# Side-chain requirements of a minibinder for a phage major tail protein

The starting design is a 63-residue minibinder that lays a strand and a helix against its target, a TP901-1 family phage major tail protein from Alphaproteobacteria, possibly represented here by a single domain. All structures and binding outcomes are computed, and none comes from an experiment.

Target sequence: MTAESGAGFLLKAGDGSSPENYTTLAGLRSTSMTVNAGSVDITHKGSGGWRELLGRAGVRSLSVSAAGVFMDASAETRVRQNALDGRLASYQLVFANGDSFEGRFLVTALAYAGDHDGERSYTVQLESSGPVAFSAGTTP

Starting design: DPDGPAVLTLEVNGIVLILTDITRRIADRVRRRVDDARRRGVPLSPVSVVRIALRVIAEERRR

Predicted starting complex, target first:
Amino acid sequence: MTAESGAGFLLKAGDGSSPENYTTLAGLRSTSMTVNAGSVDITHKGSGGWRELLGRAGVRSLSVSAAGVFMDASAETRVRQNALDGRLASYQLVFANGDSFEGRFLVTALAYAGDHDGERSYTVQLESSGPVAFSAGTTP
Amino acid sequence: DPDGPAVLTLEVNGIVLILTDITRRIADRVRRRVDDARRRGVPLSPVSVVRIALRVIAEERRR
């Protein structure tokens, strides 16, 4: 039984349109996420840190370390190429309850983790660049 | 040192969520609110924990 095969989150990639059209590339699980909340003054304690927060409120950066299974060879190739090219692209990280993070991310590492149950496993690292939006899910 | 830097690590729905660039006071308040939400059966996600953290940070700035 693979009750956790969809656990963690889905990785969806934007196609560069305006507005972005997102498609699912992979289901990721066994993840850690590091959120820089931006509460410590960057330049000086108690000084004008308000200017540094003028962009997207709250979340200064998001780093993701995840393991998962890619849905097909095309998705695997796209992520690998983004990593090789240093390509910043739009992604959504969609959690089981429909909540999401959305932003521009760099694929900073991609490693083949080997076959565990006859399935291909990967580890991937994503680093945000610029604002990360977040929203509450709307699904029941 | 409640104003010193801290890192808060939580497990949320099988995801290890790490909050950085916060003070110990903020980390403690976020942990307490997350623990309270769990005791009340309130569903949590990485997004909802971030929302809690931002609320705590905003409250600290008003004080």
């Amino acid at each position: 039984m693979t009750a956790e095969s969809g656990a963690g989150f889905l990785l969806k990639a934007g196609d560069g349109s305006s507005p972005e059209n997102y498609t699912t590339l992979a289901g990721l699980r066994s993840t850690s996420m590091t959120v820089n909340a931006g509460s410590v003054d960057i330049t000086h304690k108690g000084s004008g840190g308000w200017r540094e927060l003028l962009g997207r409120a709250g979340v200064r950066s998001l780093s993701v370390s995840a393991a998962g299974v890619f849905m097909d060879a095309s998705a695997e190739t796209r992520v690998r190429q983004n990593a090789l090219d240093g390509r910043l692209a739009s992604y959504q990280l969609v959690f089981a309850n429909g909540d999401s993070f959305e932003g521009r991310f760099l694929v900073t590492a991609l490693a083949y983790a080997g076959d565990h149950d006859g399935e291909r496993s990967y580890t991937v690292q994503l680093e945000s660049s610029g604002p990360v939006a977040f929203s509450a899910g709307t699904t029941p | 040192d409640p104003d010193g830097p801290a890192v808060l690590t939580l497990e949320v729905n099988g995801i290890v969520l790490i909050l950085t660039d916060i003070t110990r006071r903020i980390a403690d308040r976020v942990r307490r609110r997350v623990d309270d939400a769990r005791r009340r059966g309130v569903p949590l996600s990485p997004v909802s924990v971030v929302r809690i953290a931002l609320r705590v940070i905003a409250e600290e700035r008003r004080r």

The binder's second strand and the adjoining loop run alongside target residues 31 to 39, with Val16, Ile18 and Thr20 pairing backbone to backbone. Its second helix covers a largely nonpolar patch that includes the target's Met33, Val35, Phe95, Phe101 and Phe134. Every replacement below is in the binder, and each variant is made from and compared with the working design, the best so far. Replacements are discarded unless stated otherwise.

## 1. Isoleucine 57 to phenylalanine

Ile57, late in the second helix, rests against the target's Ser39. Replacing it with phenylalanine is predicted to be strongly unfavorable for binding. The variant cannot be placed reliably on the target, perhaps because a rigid ring fits poorly beside this loop.

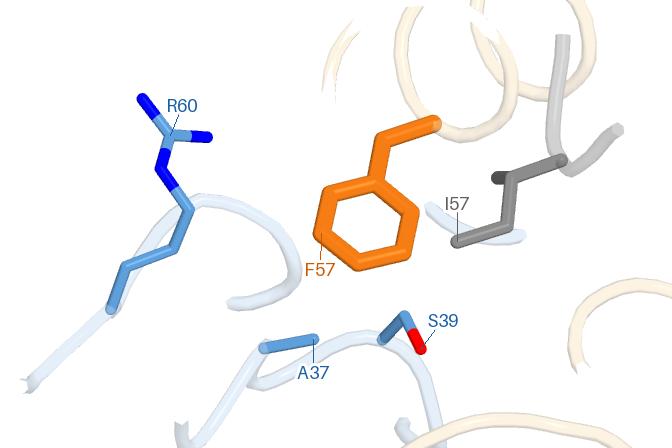
Isoleucine 57 (gray) to phenylalanine (orange), with target residues Ala37, Ser39 and Arg60 in blue. Throughout, dashed lines are the polar contacts of just the one model drawn; the discussion ignores those that don't recur across predictions.

## 2. Valine 16 to phenylalanine and aspartate 21 to tryptophan

Val16 pairs with the backbone of the target's Thr31 and Met33. Asp21, in the following loop, hydrogen-bonds to the target's Ser39 and forms a salt bridge with its Arg60. With both replacements, the binder is expected to bind much less avidly. No dependable complex emerges. Tryptophan cannot supply the salt bridge and both rings add bulk, but their effects cannot be separated.

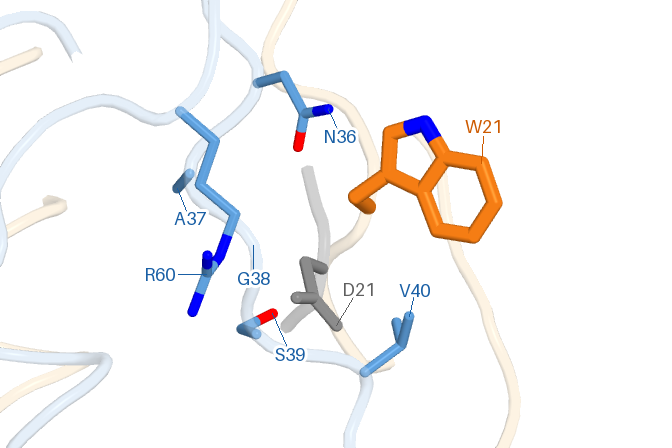
Aspartate 21 to tryptophan, beside the target's Asn36, Ser39 and Arg60.

## 3. Isoleucine 15 to leucine and leucine 17 to lysine

Both strand residues touch the target's Met33, and Ile15 also reaches its Gly8, Thr31 and Phe95. In predicted binding, this variant falls far short of the working design. Its placement is uncertain. Burying a lysine charge against methionine is a plausible cause, although the altered branching at position 15 may contribute.

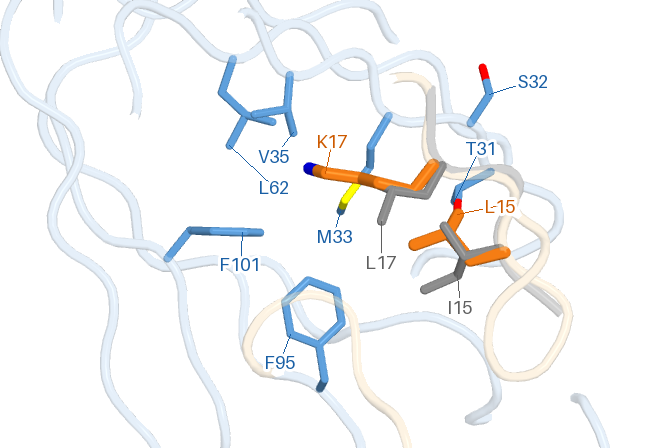
Isoleucine 15 to leucine and leucine 17 to lysine, laid onto the earlier pose near the target's Met33, Val35 and Phe95.

## 4. Isoleucine 18 to threonine

Ile18 pairs with the backbone of the target's Met33 and Val35 and lies against its Thr34. Threonine is predicted to leave the binder better able to bind, and this variant becomes the working design.

Thr18 keeps the same partners, while the binder's Leu54 and Ile57 lose touch with the target's Gly58 and Ser39, respectively. Threonine retains the branching that suits strands and offers a polar group beside the target's own threonine, but the contacts do not explain the gain.

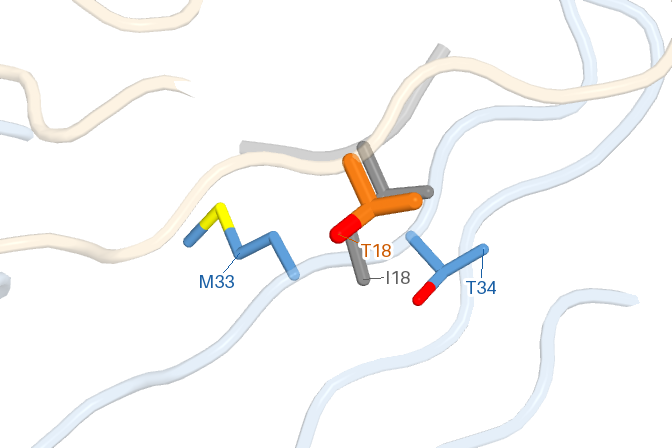
Isoleucine 18 to threonine, with the target's Met33 and Thr34.

## 5. Aspartate 36 to glutamate and proline 46 to isoleucine

Asp36, in the first helix, has no persistent contact with the target. Pro46 begins the second helix, against the target's Met33, Phe95 and Phe101. Should both be replaced, recognition is predicted to improve, and the pair is carried forward.

Glu36 stays clear of the interface, while Ile46 touches Met33 and Phe101 but not Phe95. The binder's Ile15 and Val47 newly reach the target's Gly6 and Ala136, respectively, as Val47 leaves Phe95 and Val50 leaves Phe101. Isoleucine may reseat the helix on the nonpolar patch, though neither replacement is tested alone.

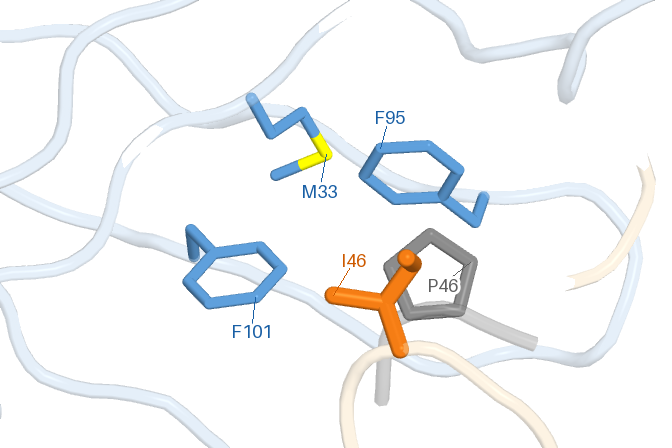
Proline 46 to isoleucine, with the target's Met33, Phe95 and Phe101.

## 6. Valine 47 to tryptophan

Val47, early in the second helix, sits among the target's Asp99, Phe101, Phe134, Ser135 and Ala136. Tryptophan here is computed to be highly unfavorable. No convincing binding mode remains, which suggests that the site cannot accommodate so large a ring.

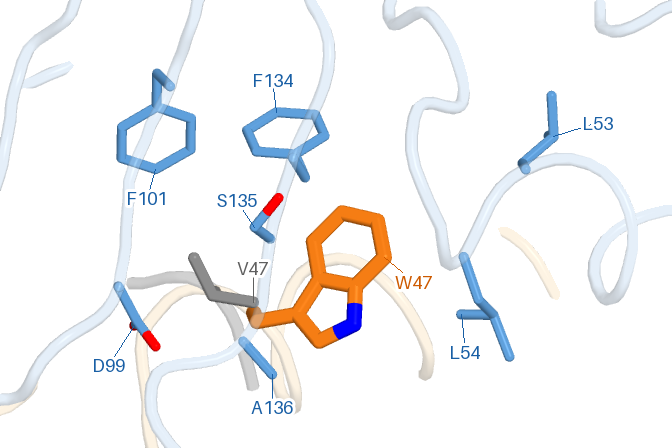
Valine 47 to tryptophan, among the target's Asp99, Phe101, Phe134 and Ala136.

## 7. Glycine 14 to glutamine and threonine 18 to isoleucine

Gly14, in the loop before the pairing strand, grazes the target's Ser5, Gly6 and Thr31. Thr18 pairs with the target's strand beside Thr34. With these replacements, the binder is predicted to bind far less avidly, and its position becomes uncertain. Isoleucine alone allowed a defined complex in the starting design, so glutamine may be straining a turn that needs glycine's flexibility, but this is not isolated.

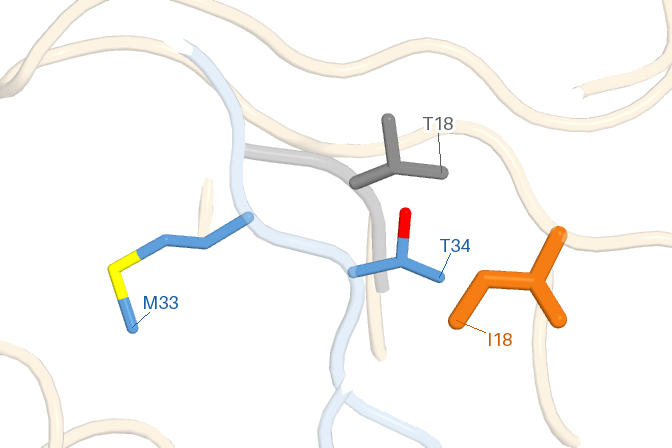
Threonine 18 to isoleucine, laid onto the earlier pose beside the target's Met33 and Thr34.

## 8. Threonine 20 to glutamate

Thr20, just past the strand, makes backbone hydrogen bonds with the target's Val35 and Ala37. The glutamate variant's modelled binding greatly underperforms the working design. Glu20 keeps the Val35 bond and touches the target's Thr34, but loses Ala37. Among other shifts, the binder's Val47 leaves the target's Phe101. A long, charged side chain may unsettle the end of the pairing.

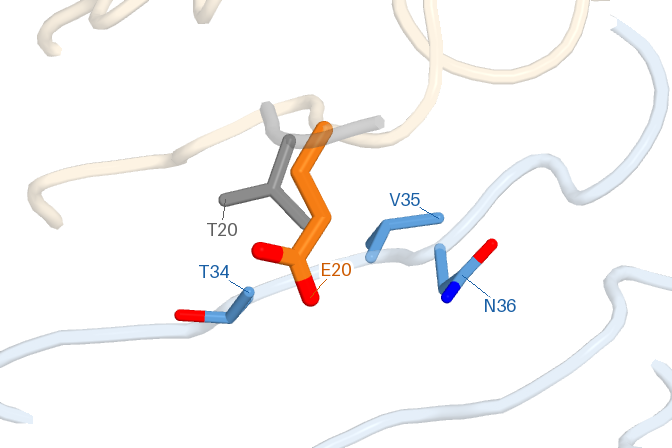
Threonine 20 to glutamate, with the target's Thr34, Val35 and Asn36.

## 9. Valine 47 to asparagine and leucine 54 to phenylalanine

Both helix residues touch the target's Phe134, and Val47 also meets Phe101 and the surrounding residues. This variant is predicted to be much less able to bind. It finds no reliable position. An amide among aromatic rings and extra bulk at position 54 are both possible causes.

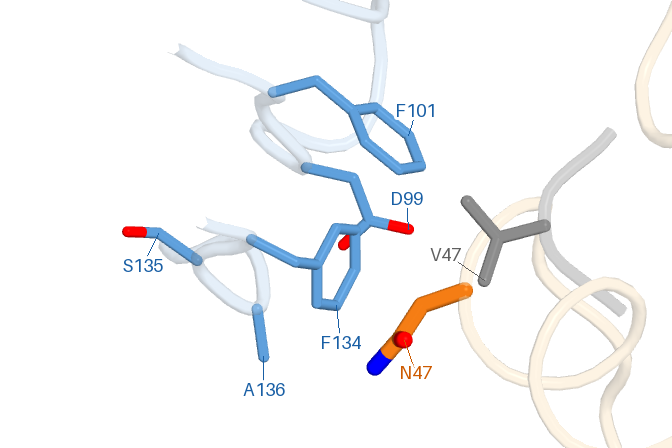
Valine 47 to asparagine, with the target's Asp99, Phe101 and Phe134.

## 10. Leucine 19 to glutamate

Leu19, on the pairing strand, lies against the target's Val35. Should it become glutamate, recognition is expected to deteriorate sharply. The complex is no longer well defined, probably because a carboxylate gives up water here and receives only a nonpolar neighbor in return.

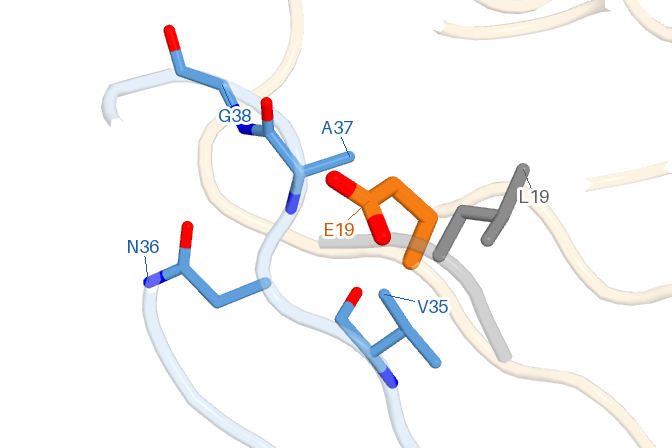
Leucine 19 to glutamate, laid onto the earlier pose near the target's Val35, Asn36 and Ala37.

## 11. Arginine 51 to glutamine and arginine 61 to leucine

On the second helix, Arg51 lies against the target's Phe134, and Arg61 hydrogen-bonds to the backbone of the target's Asp41. The pair of replacements is predicted to be very unfavorable. Gln51 only skims Phe134, while Leu61 exchanges the hydrogen bond for contact with the target's Ile42 and Trp50. The new nonpolar contacts apparently do not compensate, though either lost arginine could be responsible.

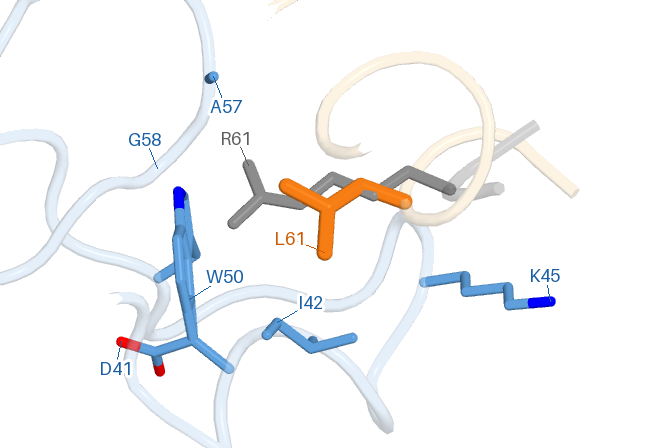
Arginine 61 to leucine, with the old binder laid onto the new pose near the target's Asp41, Ile42 and Trp50.

## 12. Threonine 18 to phenylalanine and arginine 55 to lysine

Thr18 sits beside the target's Thr34, whereas Arg55, on the second helix, has no lasting target contact. With both replaced, the binder is expected to bind about as before, and the working design is unchanged.

Phe18 preserves the pairing and the Thr34 contact, and Lys55 remains unengaged. The binder's Leu17 gains contact with the target's Val35, and Asp21 bonds to its Ser39. Position 18 seems to have room for a ring, presumably because the pairing relies on its backbone.

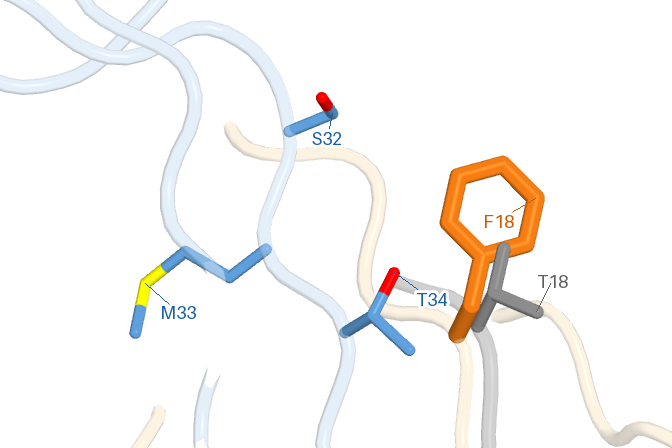
Threonine 18 to phenylalanine, with the target's Ser32, Met33 and Thr34.

## 13. Valine 47 to asparagine

Val47, which contacts the target's Phe101 and Phe134, is now replaced alone. Predicted binding lags far behind the working design, and no trustworthy complex forms. Asparagine is therefore sufficient for a loss like that of variant 9. Together with the tryptophan result, this suggests a site that needs both modest size and nonpolar character.

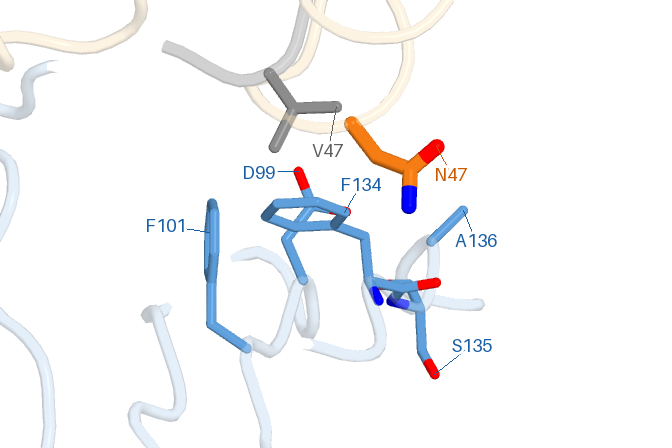
Valine 47 to asparagine, near the target's Phe101, Phe134 and Ala136.

## 14. Serine 45 to asparagine and arginine 55 to glutamate

Ser45, just before the second helix, hydrogen-bonds to the target's Asp99, while Arg55 has no regular partner. This variant is computed to be far less able to bind. Neither new residue holds a target contact, and the binder's Ile15 and Val47 lose the target's Ser30 and Phe101, respectively. The missing serine bond may loosen the helix, although the charge reversal could also matter.

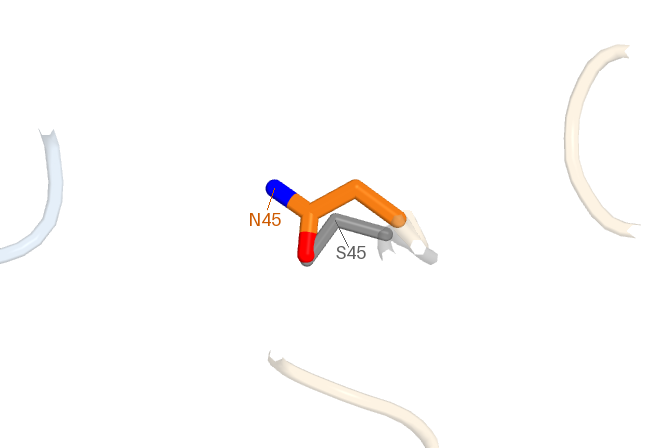
Serine 45 to asparagine, with the old binder laid onto the new pose and no target residue near enough to draw.

## 15. Threonine 18 to tyrosine and isoleucine 46 to methionine

Thr18 adjoins the target's Thr34, and Ile46 touches its Met33 and Phe101. Should both be replaced, recognition is predicted to deteriorate. Tyr18 keeps threonine's contacts, Met46 additionally reaches the target's Phe95, and the binder's Leu17 meets the target's Val35. These added contacts leave the decline unexplained, and it cannot be assigned to either replacement.

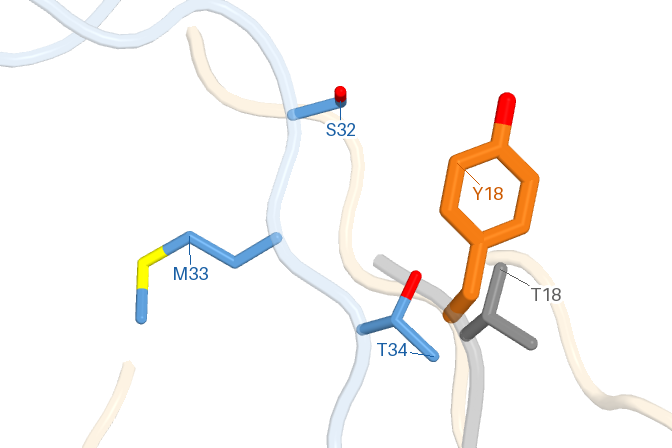
Threonine 18 to tyrosine, with the target's Ser32, Met33 and Thr34.

## 16. Isoleucine 57 to phenylalanine

In the present working design, Ile57 rests on the target's Ala37. Phenylalanine is predicted to be strongly unfavorable. This time a complex is defined, with the ring touching the target's Ala37 and Val59. The contacts do not account for the loss, but the same outcome in two backgrounds suggests that the ring's shape is unsuitable.

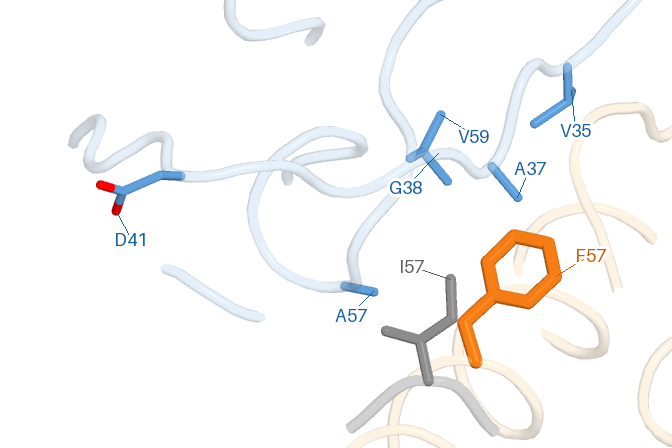
Isoleucine 57 to phenylalanine, near the target's Ala37, Gly38 and Val59.

## 17. Threonine 18 to valine and isoleucine 46 to proline

Thr18 pairs with the target's strand, and Ile46 meets its Met33 and Phe101. With these replacements, the binder is expected to bind much less avidly. Val18 keeps the same partners and Pro46 regains the target's Phe95, while the binder's Ile15 shifts toward Phe95 and away from the target's Gly6, Ala7 and Ser32. Removing the hydroxyl and restoring proline undoes features of both earlier gains, though their shares are unknown.

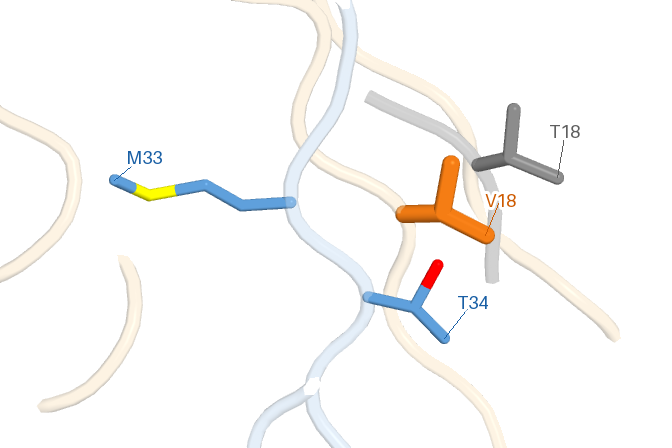
Threonine 18 to valine, with the target's Met33 and Thr34.

## 18. Leucine 54 to glutamine

Leu54, on the second helix, touches the target's Phe134. The glutamine variant's predicted binding outperforms the working design, and the replacement is kept.

Gln54 retains Phe134 and adds a hydrogen bond to the backbone of the target's Gly58. The binder's Leu17 gains the target's Val35, while Thr20 loses its bond to Ala37. Glutamine probably suits this border of the nonpolar patch because it can lie against the ring while its amide reaches a polar partner.

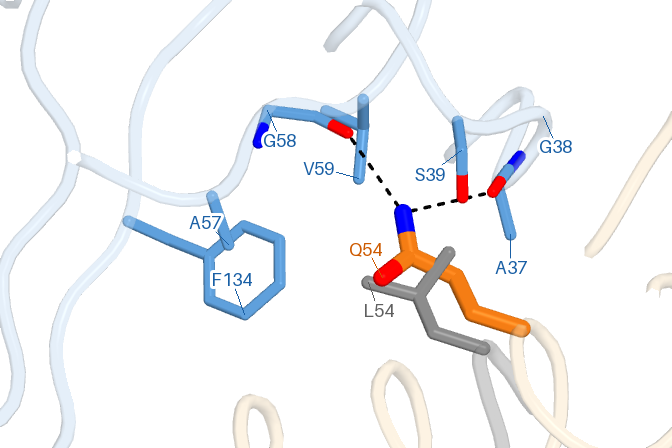
Leucine 54 to glutamine, with the target's Gly58, Val59 and Phe134.

## The resulting design and what the target asks of a binder

The best design overall is variant 18, carrying Thr18, Glu36, Ile46 and Gln54. Its interface is modelled with confidence, and it is predicted to bind far better than the starting design.

Final design: DPDGPAVLTLEVNGIVLTLTDITRRIADRVRRRVDEARRRGVPLSIVSVVRIAQRVIAEERRR

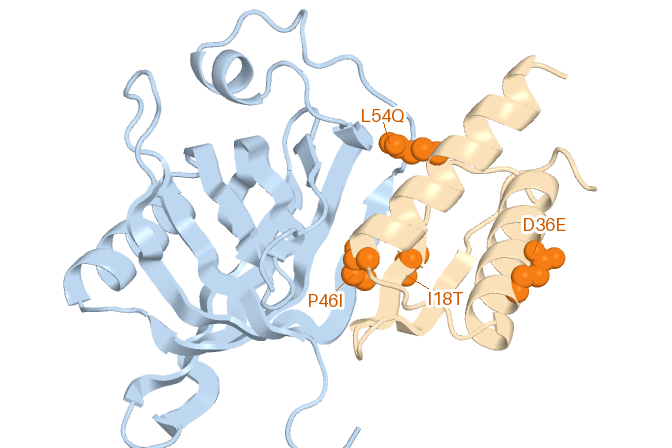
The final complex, with the target pale blue, the binder pale orange and the side chains that differ from the start as orange spheres.

The predictions favor a binder that pairs with the target's Thr31, Met33 and Val35 through the backbone of positions 16, 18 and 20. They favor nonpolar side chains at 15, 17 and 19, covering Met33 and Val35, and threonine at 18 and 20, although 18 appears able to accept phenylalanine. On the helix, they favor compact aliphatic residues at 46 and 47 against the target's Phe101, glutamine at 54 between its Phe134 and Gly58, and isoleucine at 57. The binder's Gly14, Asp21, Ser45, Arg51 and Arg61 seem worth retaining, though each is changed only alongside another residue.

The clearest things to avoid, according to the predictions, are glutamate at 19 or 20, tryptophan or asparagine at 47, and phenylalanine at 57. Added nonpolar contacts do not by themselves improve modelled binding, and polar groups appear most useful at the margins of the nonpolar patch, where they can find a partner.